The target was a bacterial ribosomal protein L7Ae/L30e/S12e/Gadd45 domain-containing protein.

Target sequence: MSAEDKTSPRESVRPFTPALSPAGGEGGVSPGAGKSVERLFPFVLRTRSLLVGRETLSRSKSKLHFVLITTDISENSRAQILNDFAHYPVVAHYTEADLEKFFGVKGTKVVGFTKSGLAQSIYAELKEHRINKPPASAA

Starting minibinder sequence: SAREDFVRFLRGLARIGERAAKGELSKSEAIREFVAEYDRFAALPNTTRRNIRLAEELINDFYDALNEDRMEEFREKSERMAREQ

Computed backbone of the complex, before any changes:
Amino acid sequence: MSAEDKTSPRESVRPFTPALSPAGGEGGVSPGAGKSVERLFPFVLRTRSLLVGRETLSRSKSKLHFVLITTDISENSRAQILNDFAHYPVVAHYTEADLEKFFGVKGTKVVGFTKSGLAQSIYAELKEHRINKPPASAA
Amino acid sequence: SAREDFVRFLRGLARIGERAAKGELSKSEAIREFVAEYDRFAALPNTTRRNIRLAEELINDFYDALNEDRMEEFREKSERMAREQ
Repeated sequence: MSAEDKTSPRESVRPFTPALSPAGGEGGVSPGAGKSVERLFPFVLRTRSLLVGRETLSRSKSKLHFVLITTDISENSRAQILNDFAHYPVVAHYTEADLEKFFGVKGTKVVGFTKSGLAQSIYAELKEHRINKPPASAA
Repeated sequence: SAREDFVRFLRGLARIGERAAKGELSKSEAIREFVAEYDRFAALPNTTRRNIRLAEELINDFYDALNEDRMEEFREKSERMAREQ
């Protein structure tokens, strides 16, 4: 009765290779046309877990789980963010256009996720794109 | 009815919580099923604003329980909410 999970085989951008014996539960033959972590982004809006903009993040550091910057941020701004948020994981994976698509924010190159189980689940999927090494208490 | 739809949603969440608590679902499988249940519920034509707000609170409950390995508590809460409707 389950709908054929492979009815969404498109977007096989990277081949699924279960034979590579990856650690962890790899029940995913669902390639997720929009990537599996993206399915969680609407929940971020619903739970109001997103902080938008460098100033807001600076004021809310005590609530912050991790920072996401866009890949098209300027080098000067990138350096400033890495300095100001050195104690937090900083991830770079999406463009400004992607943030608009996912979160409805325009002209934004820096966002933060507030502490929550949802943010933990999102960071677990994005941490391979982290660009800094925050102190060991982060994680 | 809106009430019946909400009860069905809550019992679906309870089943996800139960299977996860028994180790029958991985974390990623539980997330996938929760997303599917939530999206199906949120798309129903008669879903009330009150029930949507309650469902939104359950998002935090689900992810907190999943990451703290407290899915039996999530199952119990979901089932209790269903009975109280």

All structures and effects on binding described here were computed, not measured.

The first step, Asn60Gly, removed a side chain on the binder's third helix that rested against target Thr47. Computed binding went down sharply. No reliable pose emerged, but glycine probably gave up that contact and also loosened the helix.

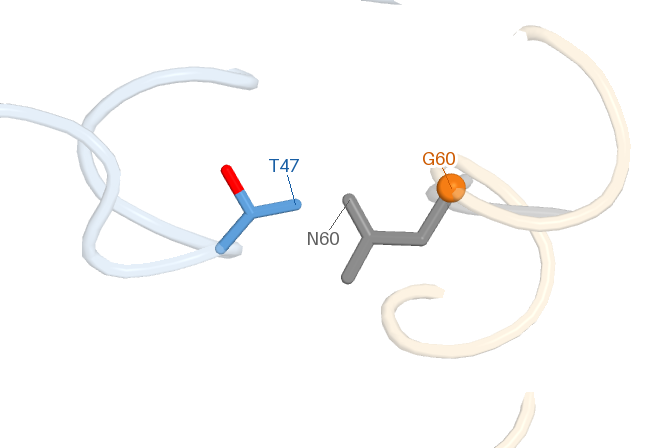
Asn60Gly beside target Thr47, with the old side chain in gray, the new residue in orange and the target's residues in blue. Throughout, dashed lines are the polar contacts of just the one model drawn; the text counts only contacts that most of the models share.

Val35Glu+Tyr63Val changed two binder residues that touched target Phe43, with the tyrosine also reaching Gly117, Leu118 and Ser121. The pair ranked lower than the start and could not be placed with confidence. Either a charge beside the target's ring or a shorter side chain at 63 could have been responsible.

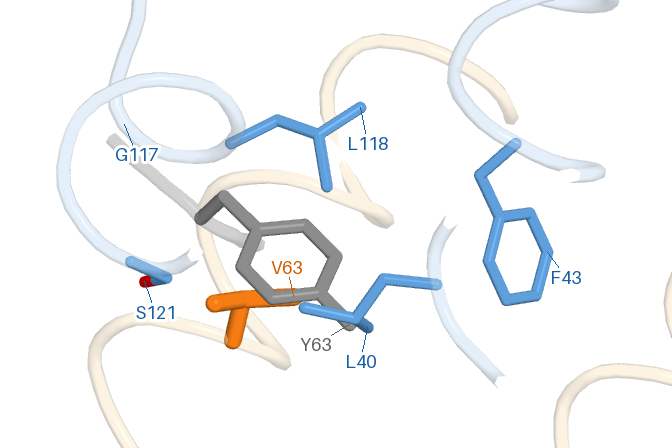
Tyr63Val with target Leu40, Phe43, Gly117, Leu118 and Ser121.

Val35Phe enlarged the second-helix valine that lay against target Phe43. It was predicted to be very damaging. The pose was uncertain, though a phenyl ring may simply have been too big for the space.

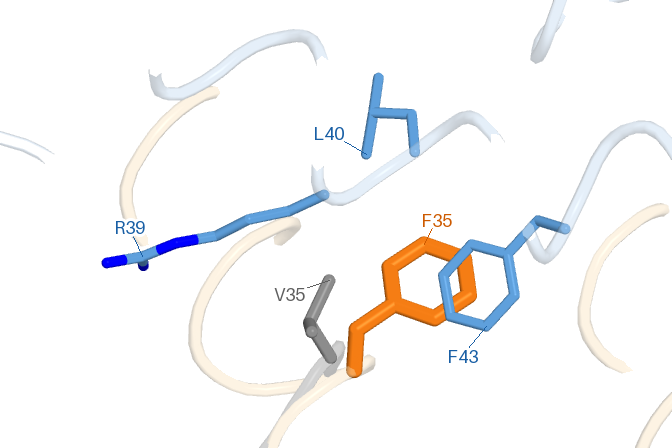
Val35Phe near target Arg39, Leu40 and Phe43.

Tyr63Trp put a larger ring where tyrosine met target Phe43, Gly117, Leu118 and Ser121. The substitution was computed to be unfavorable. With no dependable pose to inspect, a poor fit for the wider indole was only a plausible explanation.

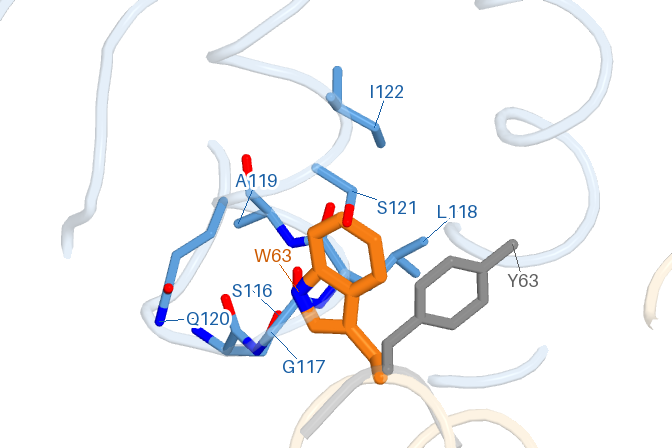
Tyr63Trp along the target stretch from Ser116 to Ile122.

Arg53Ile+Glu56Lys replaced an arginine near the like-charged target Arg48 and a glutamate lying against target Arg46. The variant ranked far lower and had no convincing pose. Lysine may have repelled Arg46, although neither substitution was tested alone.

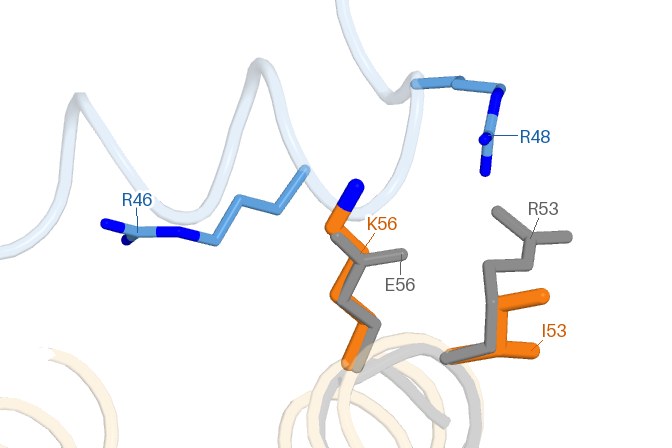
Arg53Ile+Glu56Lys with target Arg46 and Arg48.

Tyr63Ala+Asp64Tyr removed the ring beside target Phe43 and Leu118 and placed one at the next position, where aspartate had hydrogen-bonded to the backbone of target Gly117. The pair was predicted to be tolerated, without a gain, so the start remained the incumbent. In a shifted pose, Ala63 touched target Leu118 and Tyr64 met target Gln120. Binder Ile31 reached target Leu40 and binder Asn60 bonded to the Leu118 backbone, perhaps offsetting contacts lost at target Arg46 and Thr47.

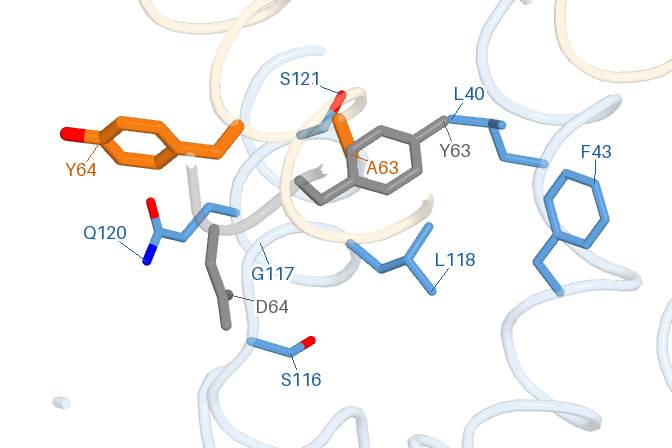
Tyr63Ala+Asp64Tyr with target Phe43, Gly117, Leu118 and Gln120.

Glu56Asp shortened the acidic side chain resting on target Arg46 by one carbon. Computed binding rose greatly, and this variant became the incumbent. Asp56 kept the contact and added a salt bridge, while binder Tyr38 gained a hydrogen bond to the same arginine. Since the charge was unchanged, the benefit probably came from better placement of the carboxylate.

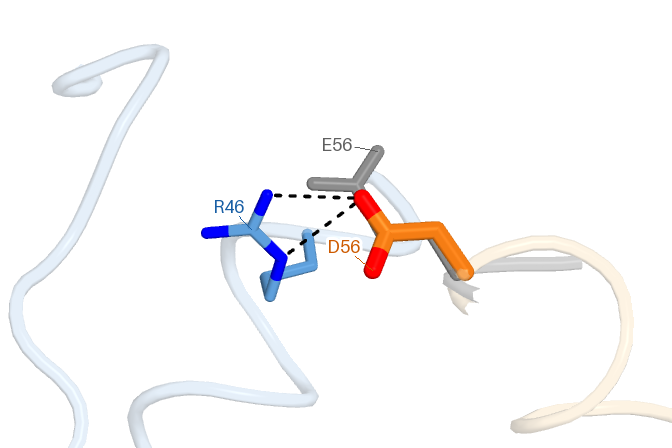
Glu56Asp beside target Arg46.

Tyr63Gln exchanged the ring, now touching target Leu40, Phe43, Gly117, Leu118 and Ser121, for a flexible amide. This was predicted to be very harmful. The binder shifted, and glutamine kept only Gly117 and Leu118, hydrogen-bonding to the latter's backbone. That bond apparently could not repay the lost nonpolar contact.

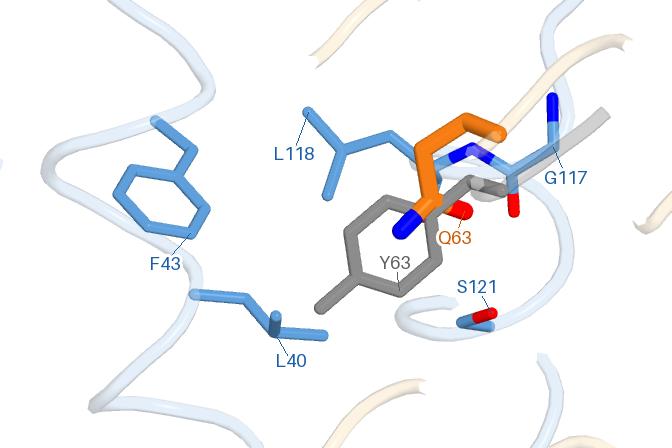
Tyr63Gln among target Leu40, Phe43, Gly117, Leu118 and Ser121.

Asp39Trp altered a second-helix residue that only grazed target Val13. It ranked far below the incumbent, and no trustworthy pose was found. So faint a contact did not explain the drop; added bulk or the loss of a negative charge near target Arg39 might have.

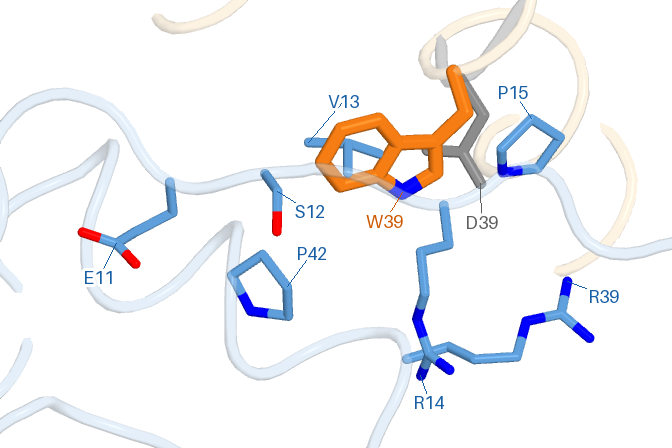
Asp39Trp near target Val13, Pro15, Arg39 and Pro42.

Arg32Asp reversed the charge of a binder residue that had no stable contact in the incumbent, though it had been near target Arg39 at the start. The reversal was predicted to be advantageous and was carried forward with Asp56. Asp32 lay against target Lys35 and formed a salt bridge with Arg39, suggesting that an acid suited this positively charged patch.

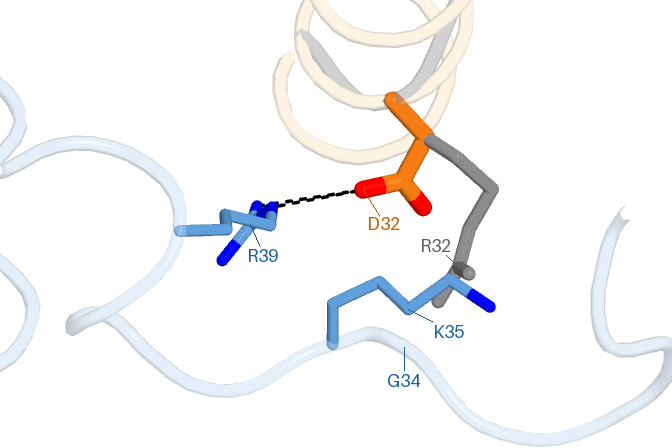
Arg32Asp with target Gly34, Lys35 and Arg39.

Asp64Gly deleted the side chain that hydrogen-bonded to the backbone of target Gly117. Computed binding fell steeply. Glycine hardly reached Gly117, binder Asn60 lost target Thr47, and binder Asn67 no longer nestled against target Gly117 and Gln120. The aspartate seemed to help seat this whole stretch of helix, which glycine may also have made more flexible.

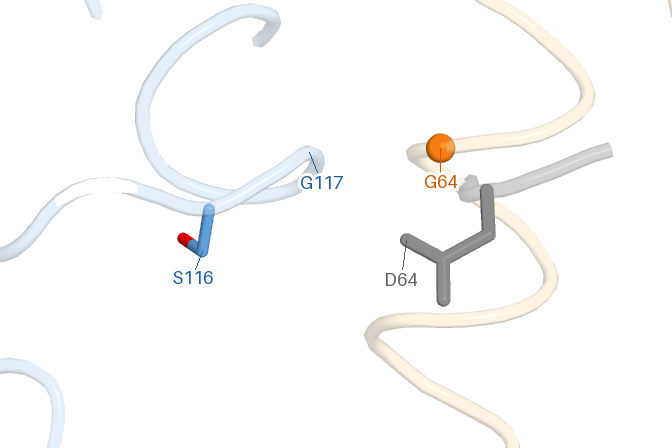
Asp64Gly beside target Ser116 and Gly117.

Tyr38Gln replaced a ring that touched target Phe43 and Arg46 and hydrogen-bonded to the arginine. It was predicted to be harmless, but did not displace the incumbent. Glutamine preserved both the Phe43 contact and the hydrogen bond, which may have been enough, even though binder Tyr63 lost touch with target Leu40.

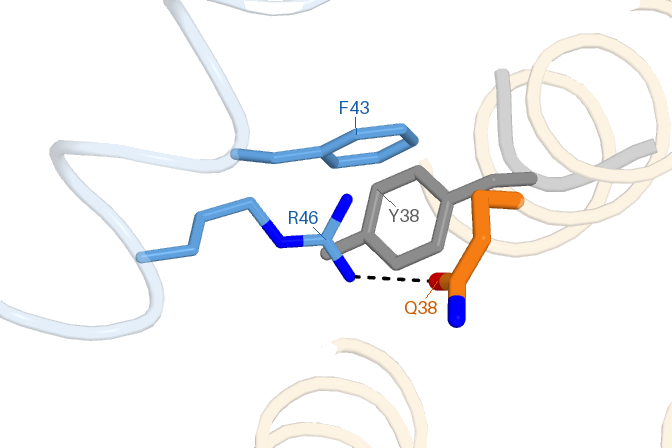
Tyr38Gln with target Phe43 and Arg46.

Tyr63Ser left a small polar group where the ring had spanned target Leu40, Phe43, Gly117, Leu118 and Ser121. The variant ranked much lower. Serine retained only Gly117, and binder Ile59 and Asn67 lost packing too. Binder Ile31 picked up target Leu40, but that apparently did little to fill the gap.

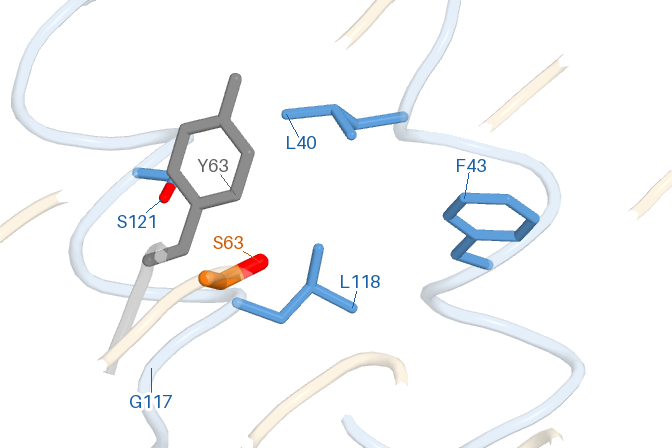
Tyr63Ser among target Leu40, Phe43, Gly117, Leu118 and Ser121.

Ile31Trp+Tyr63Phe enlarged a residue that merely brushed target Arg39, Leu40 and Ser121, and removed the hydroxyl from the ring beside target Phe43 and Leu118. The pair ranked higher and joined Asp32 and Asp56 in the incumbent. Trp31 lay against target Ser36, Leu40 and Glu125, Phe63 kept all the tyrosine's contacts, and binder Val35 gained target Arg39. Broader packing was a likely reason, but the credit could not be divided between the substitutions.

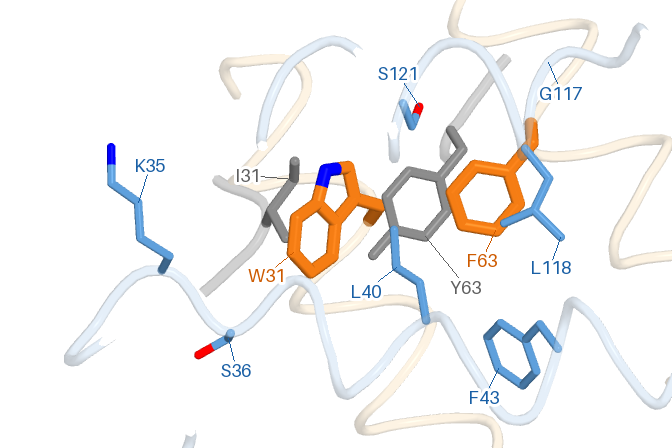
Ile31Trp+Tyr63Phe with target Ser36, Leu40, Phe43, Leu118 and Ser121.

Phe63Glu introduced a charge where the ring covered target Leu40, Phe43, Gly117, Leu118 and Ser121. It was computed to be strongly unfavorable. The pose moved, glutamate hydrogen-bonded to target Ser116 instead, and binder Asp64 lost its bond to Gly117. A carboxylate is costly to remove from water, which probably kept it off this largely nonpolar patch.

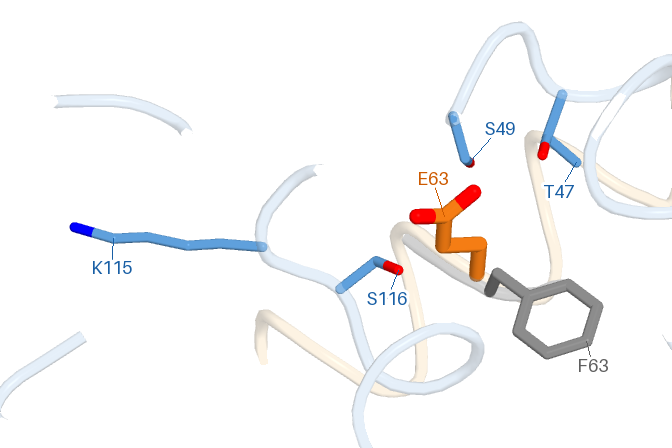
Phe63Glu near target Thr47, Ser49, Lys115 and Ser116.

Asn60His swapped the amide resting on target Thr47 for an imidazole ring. Computed binding dropped a long way. The binder adopted a different pose, with histidine against target Gly117. As glycine had also fared badly, asparagine's size and shape seemed well matched to this spot.

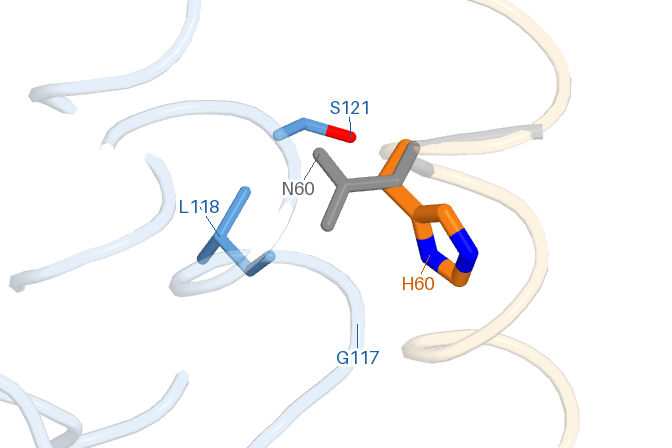
Asn60His with target Gly117, Leu118 and Ser121.

Ala42Glu+Arg49Thr changed an alanine that skimmed target Pro15 and an arginine that leaned on target Val13. Computed binding stayed about level, and the incumbent was retained. Glu42 formed a salt bridge with target Arg46, while Thr49 made no lasting contact. A gain and a loss may have canceled, or neither may have mattered much.

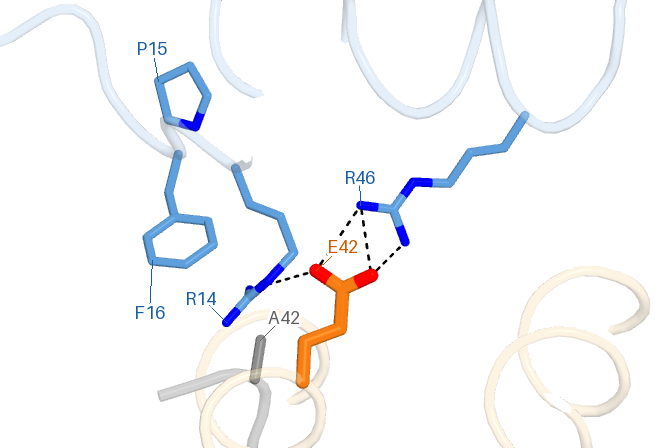
Ala42Glu near target Arg14, Pro15, Phe16 and Arg46.

Phe34Met substituted a flexible chain for a second-helix ring that pressed on target Phe43. This was predicted to be harmful. In the shifted pose methionine scarcely met Phe43, binder Val35 lost it, and binder Ile59 came away from target Arg46 and Thr47. The rigid ring may have helped keep its neighbors in position.

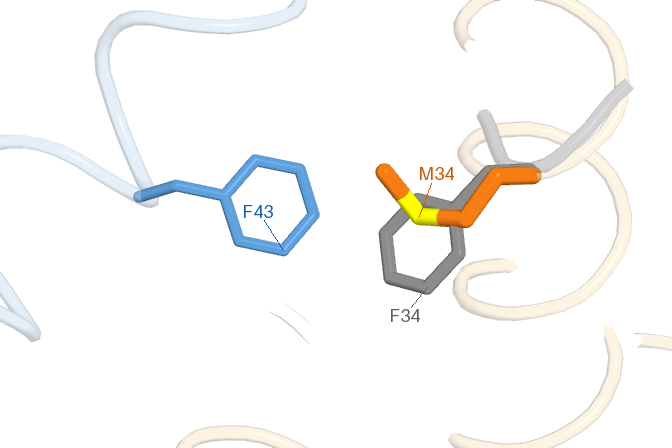
Phe34Met beside target Phe43.

Phe63Thr put a short, branched side chain in place of the ring contacting target Leu40, Phe43, Gly117, Leu118 and Ser121. It ranked far lower than the incumbent. Threonine reached only Gly117 and Leu118, and as the pose shifted, binder Trp31 traded target Glu125 for Phe43 and Leu118. That rearrangement apparently could not make up for the missing ring.

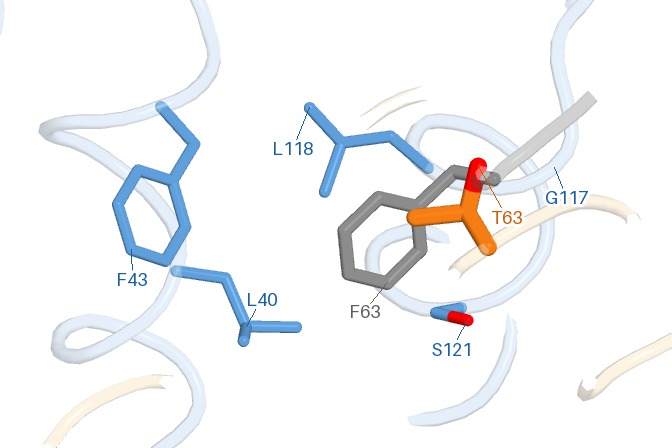
Phe63Thr among target Leu40, Phe43, Gly117, Leu118 and Ser121.

The best design overall carried Ile31Trp+Arg32Asp+Glu56Asp+Tyr63Phe. It ranked far higher than the start, and its interface was predicted with confidence.

Final sequence: SAREDFVRFLRGLARIGERAAKGELSKSEAWDEFVAEYDRFAALPNTTRRNIRLADELINDFFDALNEDRMEEFREKSERMAREQ

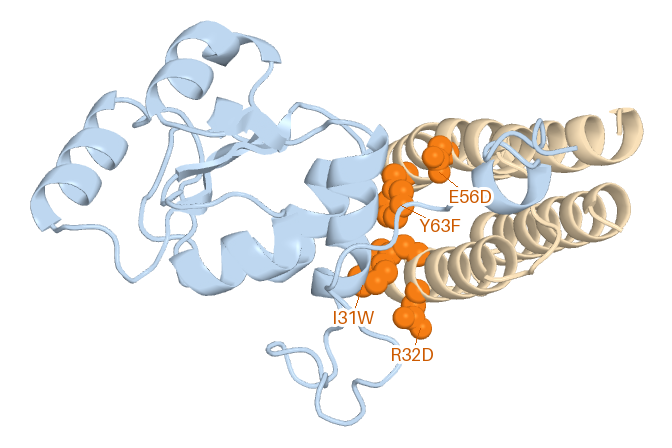
The whole final complex, with the target in pale blue, the binder in pale orange and the side chains that differ from the start as orange spheres.

The predictions favored a binder that covered target Phe43 and its surroundings with nonpolar side chains: Phe34, Val35, Ile59 and a phenylalanine or tyrosine at 63. Trp31, tested only together with Phe63, extended that surface over target Leu40. Around this core they favored acids facing the target's arginines, with binder Asp56 paired to target Arg46 and binder Asp32 and Asp39 paired to target Arg39. Compact polar residues completed the interface, with binder Asn60 on target Thr47 and binder Asp64 and Asn67 hydrogen-bonded to the backbone of target Gly117. Binder position 38 accepted either tyrosine or glutamine, each bonding to target Arg46.

In the binder, the predictions disfavored glycine at 60 or 64, histidine at 60, methionine at 34, bulky rings at 35 or 39, and probably positive charge facing the target's arginines. At 63 they disfavored tryptophan as well as smaller polar or charged residues, and losing the ring was tolerated only when alanine there came with tyrosine at 64.